# Mutating a minibinder against a Thoeris anti-defense 2-like protein

The target is a Thoeris anti-defense 2-like domain-containing protein from Bacteroidota.

Target sequence: MDKNNLTLGEAVTALKEGLRVRRSSWSGDKKFVFRQVPAEIPAEVVPKMQSLPQKVKDYFQGTFEDENKQIASIYYRDQLVLVGLSNSITSYSPSVSDTLAIDWEILD

Starting binder sequence: QEYEAGKMSLEEFQEAYKIFLKDEEKFKEILIKEYGLSEAVVEVIAKNLRKGGENNIYLMYQLFFQ

Folding the sequences together gives this model.
């Protein structure tokens, strides 16, 4: 119902529904937080990823070849993500200030 | 040339996602022909976008584009 002056708990409820949230007090350098849902990257495309150093790819290759573990993919789990200036993308964890804040709002 | 042909900005990828919503095969064709991605990579991107929608755009971009 209300879309502003929310607690973190209310913002988290909105995040679980796929909505974008922010604090009204944030300047333009922090735009919003969203929930990044899980993704799966199968072993066959890992060599073509642009985000991982080769030694990290080599580690994952070893896990794919371990017959005892039966691991076939890299699994990106649920995360909270902050979008900032110039479309920067970083992980988000609430500070104490964010946790106690009552100025959360829903952008959607 | 391949260095520049393989680069896609986040903004370009977000615009391509609008195409994905209307015509997934055209989206795949653009990524392959215009940006040089392999069919295997494009199928993975498409699968994760089908599953997670808008909420997987930033991750897919981060993982497969520079």
């Amino acid at each position: 119902m209300d879309k502003n002056n929310l607690t973190l708990g209310e913002a988290v409820t909105a995040l679980k529904e796929g909505l974008r949230v922010r604090r009204s007090s944030w300047s333009g350098d922090k735009k919003f937080v969203f929930r990044q849902v899980p993704a799966e990257i199968p072993a066959e495309v890992v060599p073509k990823m642009q985000s991982l150093p080769q030694k990290v790819k080599d580690y994952f290759q070893g896990t794919f070849e371990d017959e005892n573990k039966q691991i076939a993919s890299i699994y990106y789990r649920d995360q909270l993500v902050l979008v900032g200036l110039s479309n920067s993308i970083t992980s988000y964890s609430p500070s104490v200030s964010d946790t106690l804040a009552i100025d959360w709002e829903i952008l959607d | 040339q391949e260095y520049e042909a393989g680069k896609m900005s986040l903004e370009e990828f977000q615009e391509a996602y609008k195409i994905f919503l209307k015509d997934e095969e055209k989206f795949k064709e653009i990524l392959i022909k215009e940006y040089g991605l392999s069919e295997a990579v494009v199928e993975v991107i498409a699968k994760n976008l089908r599953k997670g929608g808008e909420n997987n755009i930033y991750l897919m971009y981060q993982l497969f584009f520079q």

All structures here are computer models, and all effects on binding are predicted from them, not measured.

## Design 1: p.Tyr58Val + p.Met60Asp + p.Phe64Gly

In the binder's helix 4, Tyr58 rests on target Phe34 and Ile89, Met60 grazes target Ala39 and Ile41, and Phe64 lies against target Ile41, Val45 and Met49.

Predicted affinity falls sharply, and the starting binder remains the running best. No reliable binding mode emerges. Stripping two aromatic rings from a hydrophobic surface is a likely cause, though the added charge may contribute.

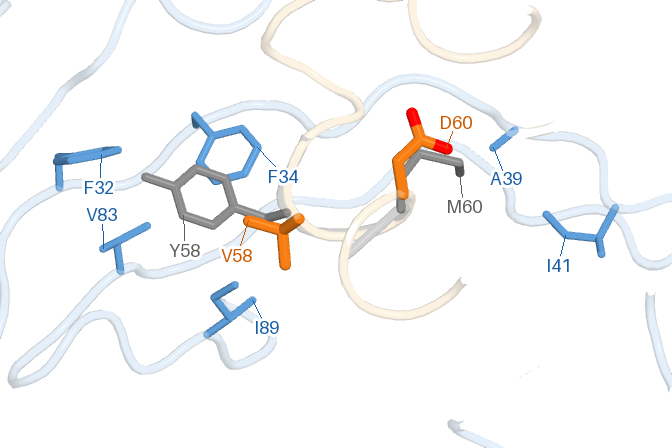
p.Tyr58Val + p.Met60Asp overlaid on the earlier pose, with old side chains gray, new ones orange, and target residues including Phe34, Ile41 and Ile89 blue. Only one of the repeated predictions is pictured each time, with dashes for its possible hydrogen bonds; the text follows the consensus of the predictions, so the two can differ.

## Design 2: p.Asn48Phe + p.Gln62Leu

Binder Asn48, in helix 3, touches target Ala39 and hydrogen-bonds to the backbone of target Glu40. Gln62, in helix 4, just reaches target Ser51.

The pair is predicted to be strongly deleterious, and the binder cannot be placed with confidence. Phenylalanine cannot make asparagine's hydrogen bond and may be too bulky, but either mutation could be responsible.

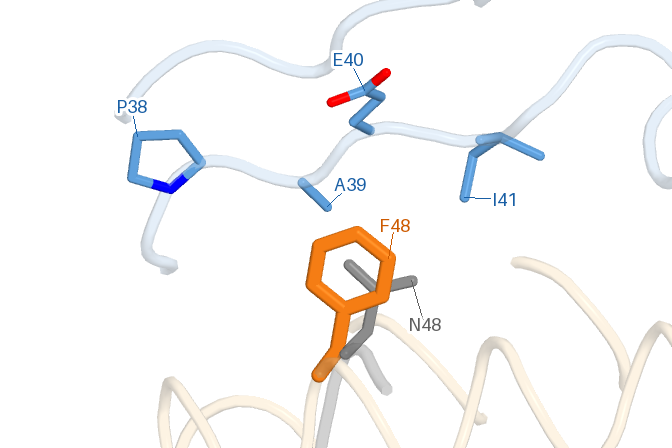
p.Asn48Phe beside target Pro38, Ala39, Glu40 and Ile41.

## Design 3: p.Leu10Ser + p.Asn56Phe + p.Leu63Ile

Binder Leu10, in helix 1, contacts target Asn87. In helix 4, Asn56 skims target residues Gln36 to Ala39, while Leu63 nestles among target Ile41, Met49 and Tyr76 and forms backbone-to-backbone hydrogen bonds with target Gln50 and Ser51.

These mutations are expected to reduce affinity greatly. The modelled complex is too uncertain to show which does the harm.

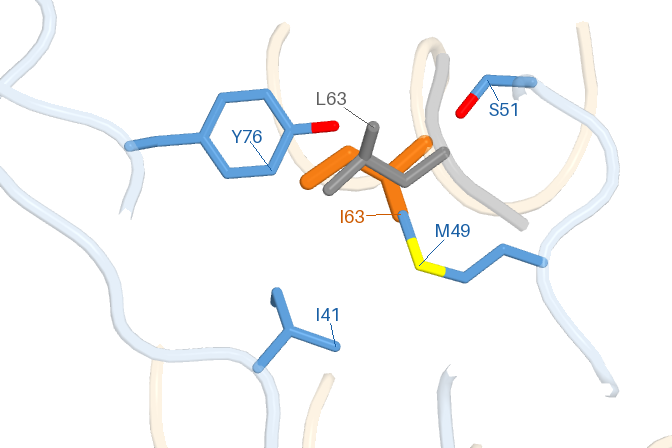
p.Leu63Ile among target Ile41, Met49, Ser51 and Tyr76.

## Design 4: p.Ala40Val + p.Leu63Tyr

Ala40, in the binder's helix 3, brushes target Val45, and binder Leu63 occupies the patch formed by target Ile41, Met49 and Tyr76.

Predicted affinity falls. No dependable pose is available, so it is only a guess that tyrosine's hydroxyl or shape suits this largely nonpolar patch poorly.

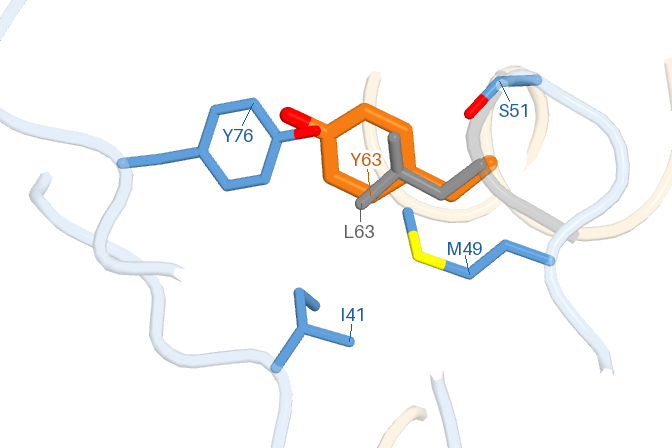
p.Leu63Tyr with target Ile41, Met49, Ser51 and Tyr76.

## Design 5: p.Asn48Leu + p.Leu63Ala

Binder Asn48 bonds to the backbone of target Glu40, while binder Leu63 covers target Ile41, Met49 and Tyr76.

Replacing both is predicted to be damaging. Binder Leu48 still touches target Ala39 but lacks the hydrogen bond, and binder Ala63 keeps only a backbone bond to target Gln50. Binder Ser38 also loses contact with target Lys48. Alanine is probably too short to fill the space leucine leaves.

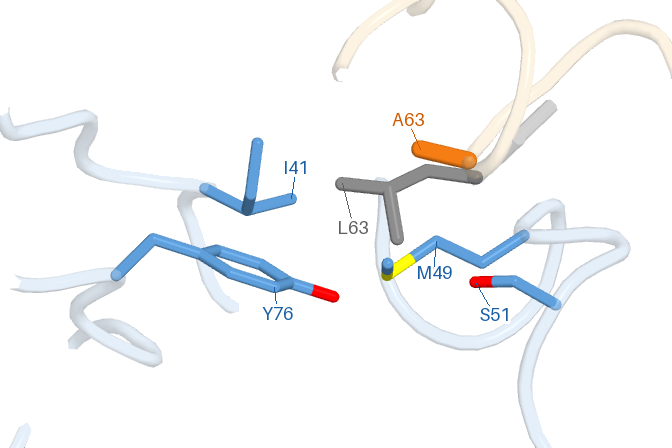
p.Leu63Ala facing target Ile41, Met49, Ser51 and Tyr76.

## Design 6: p.Gly52Lys + p.Leu63Ile

Gly52, in the binder's helix 3, makes marginal contact with target Val37. Binder Leu63 sits against target Ile41, Met49 and Tyr76.

The combination is predicted to be neutral and is not carried forward. Binder Ile63 reproduces leucine's contacts, Lys52 finds no stable partner, and Ser38 parts from target Lys48. A similarly sized hydrophobic residue thus seems acceptable at 63, which points toward the other mutations in design 3 as the source of that loss.

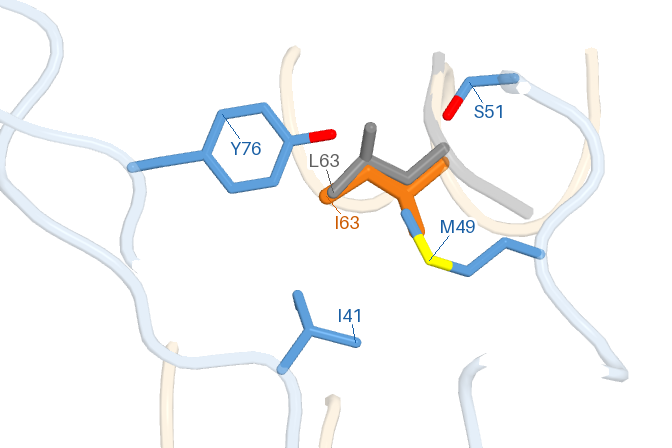
p.Leu63Ile next to target Ile41, Met49, Ser51 and Tyr76.

## Design 7: p.Ala40Val + p.Tyr58Trp + p.Leu59Ser

Binder Ala40 lightly touches target Val45. In helix 4, Tyr58 meets target Phe34 and Ile89, and Leu59 meets target Gln36 and Tyr76.

A large drop in predicted affinity follows, with no trustworthy pose. Tryptophan may crowd its site and serine gives up leucine's nonpolar surface, but their effects cannot be separated.

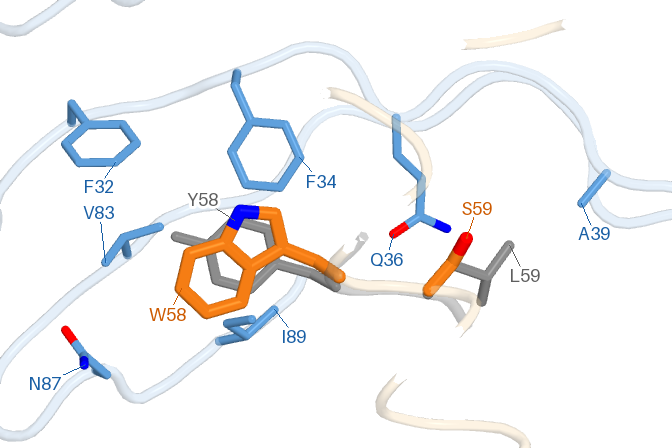
p.Tyr58Trp + p.Leu59Ser near target Phe32, Phe34, Gln36 and Ile89.

## Design 8: p.Glu11Leu + p.Gln14Trp + p.Phe64His

In the binder's helix 1, Glu11 hydrogen-bonds to target Asn87, and Gln14 has no regular partner. Binder Phe64 contacts target Ile41, Val45 and Met49.

This set is predicted to be highly damaging, and the binding mode is unresolved. Polar histidine may be a poor substitute for phenylalanine among hydrophobic neighbors, although the helix 1 mutations could also matter.

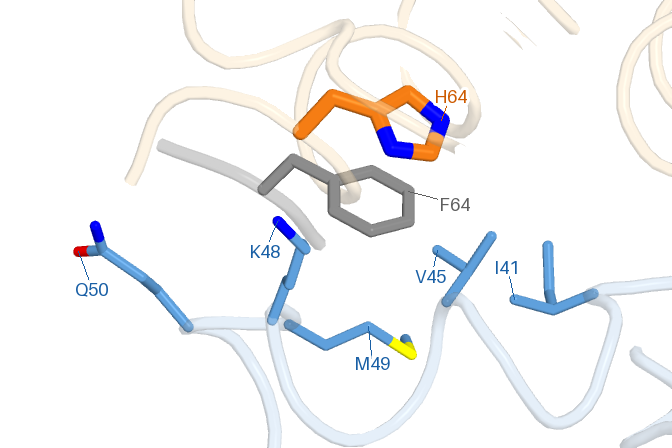
p.Phe64His with target Ile41, Val45, Lys48 and Met49.

## Design 9: p.Ser38Glu + p.Ala40Asn + p.Asn56Gln

Ser38, in a binder loop, lies against target Lys48. Binder Ala40 only grazes target Val45, and binder Asn56 skims target Gln36 to Ala39.

Predicted affinity rises, and all three mutations enter the running best. Binder Glu38 forms a salt bridge with target Lys48, while binder Asn40 hydrogen-bonds to that lysine and contacts target Val45. Binder Gln56 bonds to the backbone of target Val37.

Elsewhere, binder Asn55 gains target Phe34 and a bond to the target's Gly18 backbone, and binder Tyr58 gains target Phe32. Binder Val41 loses target Val45, and binder Asn48 loses its hydrogen bond. Longer polar side chains plausibly help by reaching unused partners, though none can be credited alone.

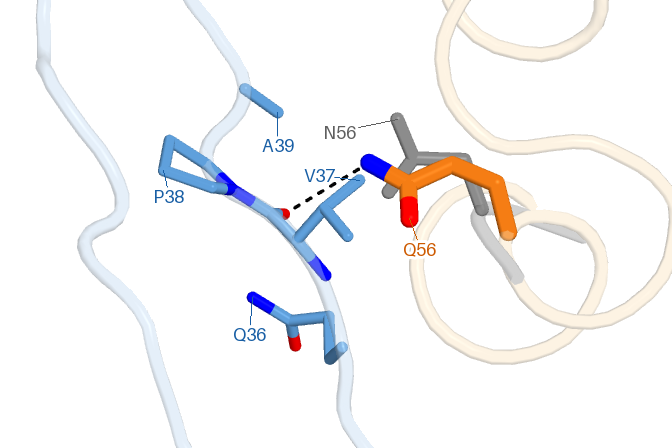
p.Asn56Gln alongside target Gln36, Val37, Pro38 and Ala39.

## Design 10: p.Glu38Trp + p.Tyr58Met + p.Phe64Leu

In the running best, Glu38 pairs with target Lys48, Tyr58 contacts target Phe32, Phe34, Val83 and Ile89, and Phe64 contacts target Ile41, Val45 and Met49.

The mutations are expected to reduce affinity severely, and no convincing complex results. The salt bridge is no longer possible, and aliphatic side chains may not match the broad packing of the two rings.

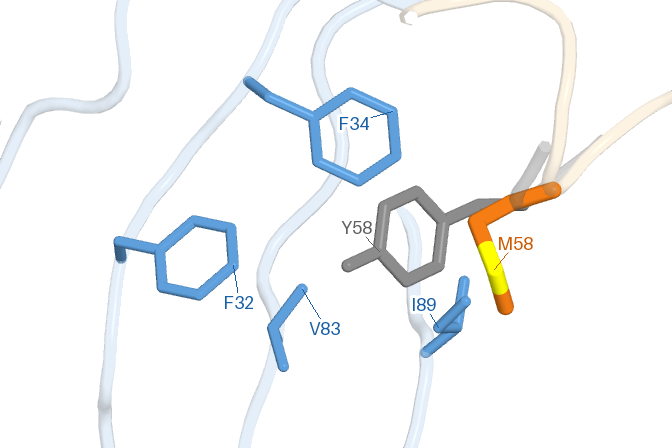
p.Tyr58Met among target Phe32, Phe34, Val83 and Ile89.

## Design 11: p.Asn40Val + p.Gly52Leu + p.Leu59Phe

Binder Asn40 hydrogen-bonds to target Lys48, binder Gly52 brushes target Val37, and binder Leu59 touches target Gln36 and Tyr76.

Predicted affinity falls steeply. Yet contacts grow: binder Val40 adds target Glu44, binder Leu52 meets target Arg35 and Val37, and binder Phe59 adds target Ala39. Losing the bond to target Lys48 and placing nonpolar groups beside charges may be costly, but the contacts do not fully explain the result.

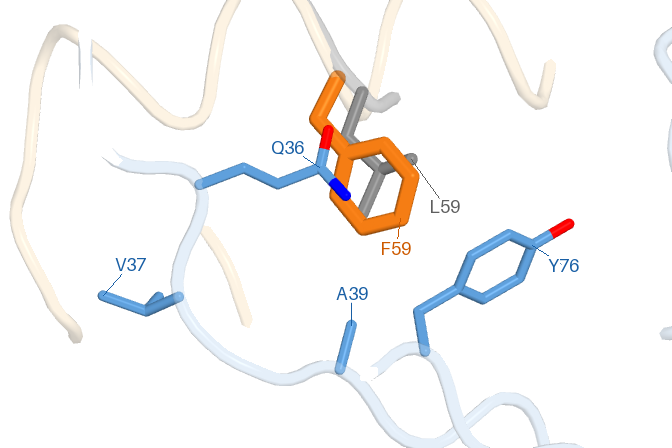
p.Leu59Phe beside target Gln36, Val37, Ala39 and Tyr76.

## Design 12: p.Leu63Trp + p.Phe65Gln

Near the end of the binder's helix 4, Leu63 contacts target Ile41, Met49 and Tyr76, whereas Phe65 scarcely reaches target Gln50.

The pair is predicted to be beneficial and joins the running best. Binder Trp63 keeps leucine's contacts and backbone bonds and adds target Ala39, while binder Gln65 stays peripheral. Binder Lys51 now touches target Val37 and bonds to the target's Pro38 backbone, and binder Asn55 reaches target Arg20. Binder Glu11 and Leu59 lose target Asn87 and Tyr76, respectively. The large indole probably fills the patch better, although the mutation at 65 may share the credit.

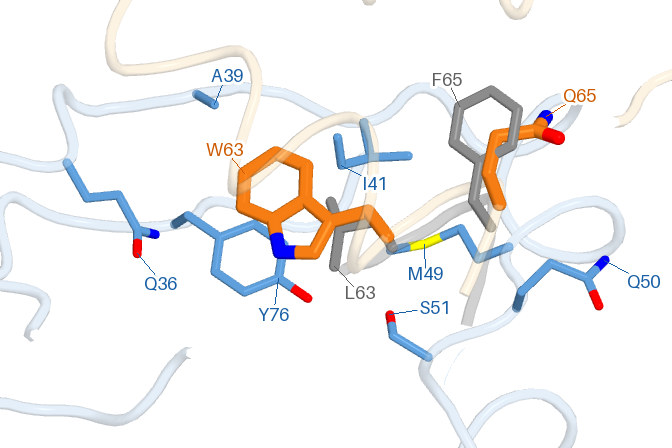
p.Leu63Trp + p.Phe65Gln with target Ala39, Ile41, Met49, Gln50 and Tyr76.

## Design 13: p.Glu38Phe + p.Asn40Tyr + p.Val41Gln

Binder Glu38, Asn40 and Val41 surround target Lys48, offering a salt bridge, a hydrogen bond and nonpolar contact, respectively.

Changing all three is predicted to be severely deleterious. Each new residue still touches the lysine, but both polar bonds vanish, as does one from binder Gln62 to the target's Ile89 backbone. The lysine appears to need partners for its charged tip as well as contact along its length.

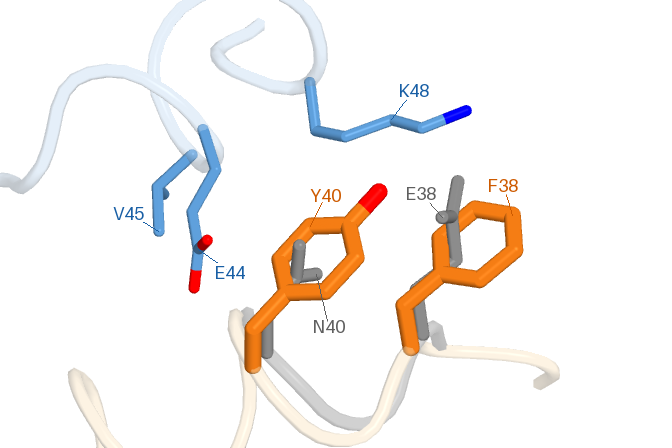
p.Glu38Phe + p.Asn40Tyr near target Glu44, Val45 and Lys48.

## Design 14: p.Leu10Asn + p.Trp63Ile

Binder Leu10 leans on target Asn87, and binder Trp63 spans target Ala39, Ile41, Met49 and Tyr76.

Predicted affinity falls far below that of the running best. Binder Asn10 retains its partner, but binder Ile63 loses target Ala39 and the backbone bond to target Ser51. Binder Lys51 and Asn55 give up their gains from design 12, while binder Asn48 and Gln56 gain hydrogen bonds. The smaller residue at 63 is a plausible cause, though a polar residue at 10 also featured in design 3.

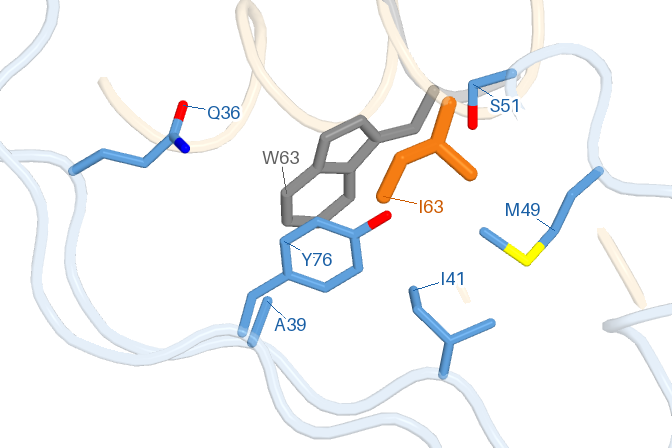
p.Trp63Ile facing target Ala39, Ile41, Met49, Ser51 and Tyr76.

## Design 15: p.Leu59Gln + p.Phe64Leu + p.Gln65Asn

Binder Leu59 now contacts target Phe34 and Gln36, binder Phe64 covers target Val45 and Met49, and binder Gln65 grazes target Gln50.

A major reduction in affinity is expected, and the binder's placement is uncertain. Added polarity at 59 and a smaller side chain at 64 may erode the helix's hydrophobic face.

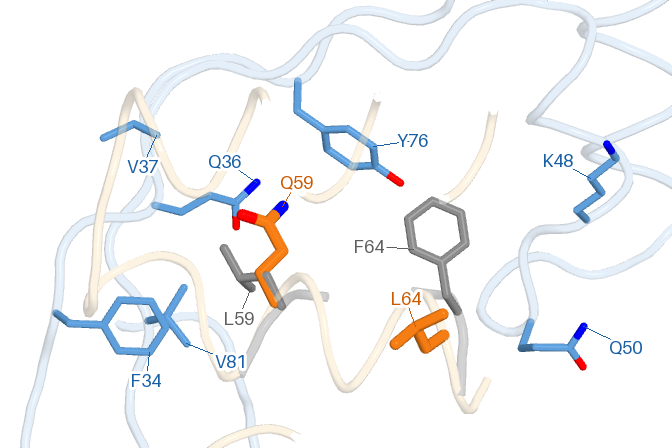
p.Leu59Gln + p.Phe64Leu overlaid on the earlier pose, near target Phe34, Gln36, Lys48 and Tyr76.

## Design 16: p.Glu4Asp + p.Tyr61His + p.Gln62Asn

Binder Glu4, in a loop, and Tyr61, in helix 4, make no persistent target contact. Binder Gln62 touches target Ile89 and hydrogen-bonds to its backbone.

The set is predicted to be advantageous and is carried forward. Binder Asp4 and His61 still lack steady partners, binder Asn62 touches target Ile89 without the hydrogen bond, and binder Tyr58 gains target Asn87. These small shifts do not clearly explain the improvement.

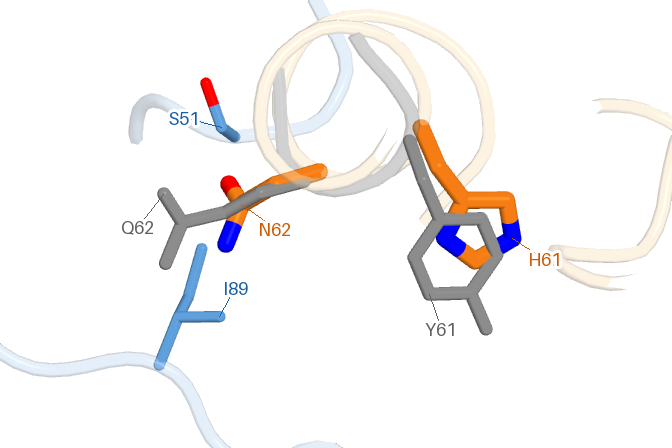
p.Tyr61His + p.Gln62Asn with target Ser51 and Ile89.

## The resulting binder

Design 16 is the overall best, with predicted affinity far above the starting binder's. It carries p.Glu4Asp + p.Ser38Glu + p.Ala40Asn + p.Asn56Gln + p.Tyr61His + p.Gln62Asn + p.Leu63Trp + p.Phe65Gln.

Final binder sequence: QEYDAGKMSLEEFQEAYKIFLKDEEKFKEILIKEYGLEENVVEVIAKNLRKGGENQIYLMHNWFQQ

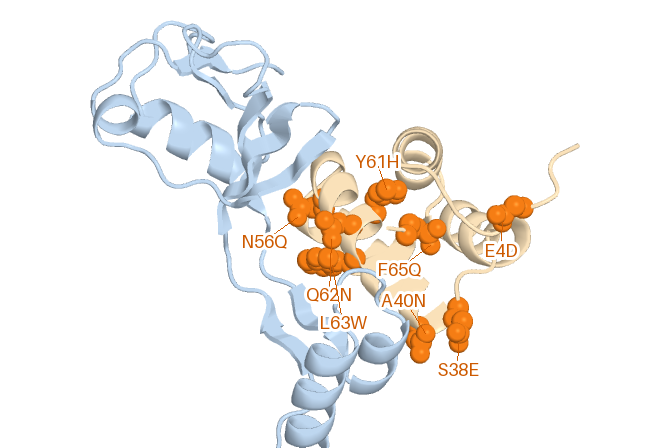
The final complex, with the target pale blue, the binder pale orange, and side chains that differ from the start as orange spheres.

## What this target wants from a binder

The predictions favor a hydrophobic, largely aromatic face on the binder's helix 4. Tyr58 covers target Phe32, Phe34, Val83 and Ile89, and Leu59 meets target Phe34 and Gln36. Trp63 spans target Ala39, Ile41, Met49 and Tyr76 while its backbone bonds to target Gln50 and Ser51, and Phe64 covers target Val45 and Met49.

Around that face, they favor polar side chains with specific partners: binder Glu38 and Asn40 for target Lys48, and binder Lys51, Asn55 and Gln56 for the target's backbone. Nonpolar binder Leu10 and Val44 add contact with target Asn87 and with target Pro42 and Val45, respectively.

The predictions disfavor designs that replace binder Tyr58, Leu59 or Phe64, put alanine or tyrosine at 63, make position 10 polar, or trade the lysine's polar partners for hydrophobic bulk. Because every design combines mutations, each of these preferences is an inference from groups of changes.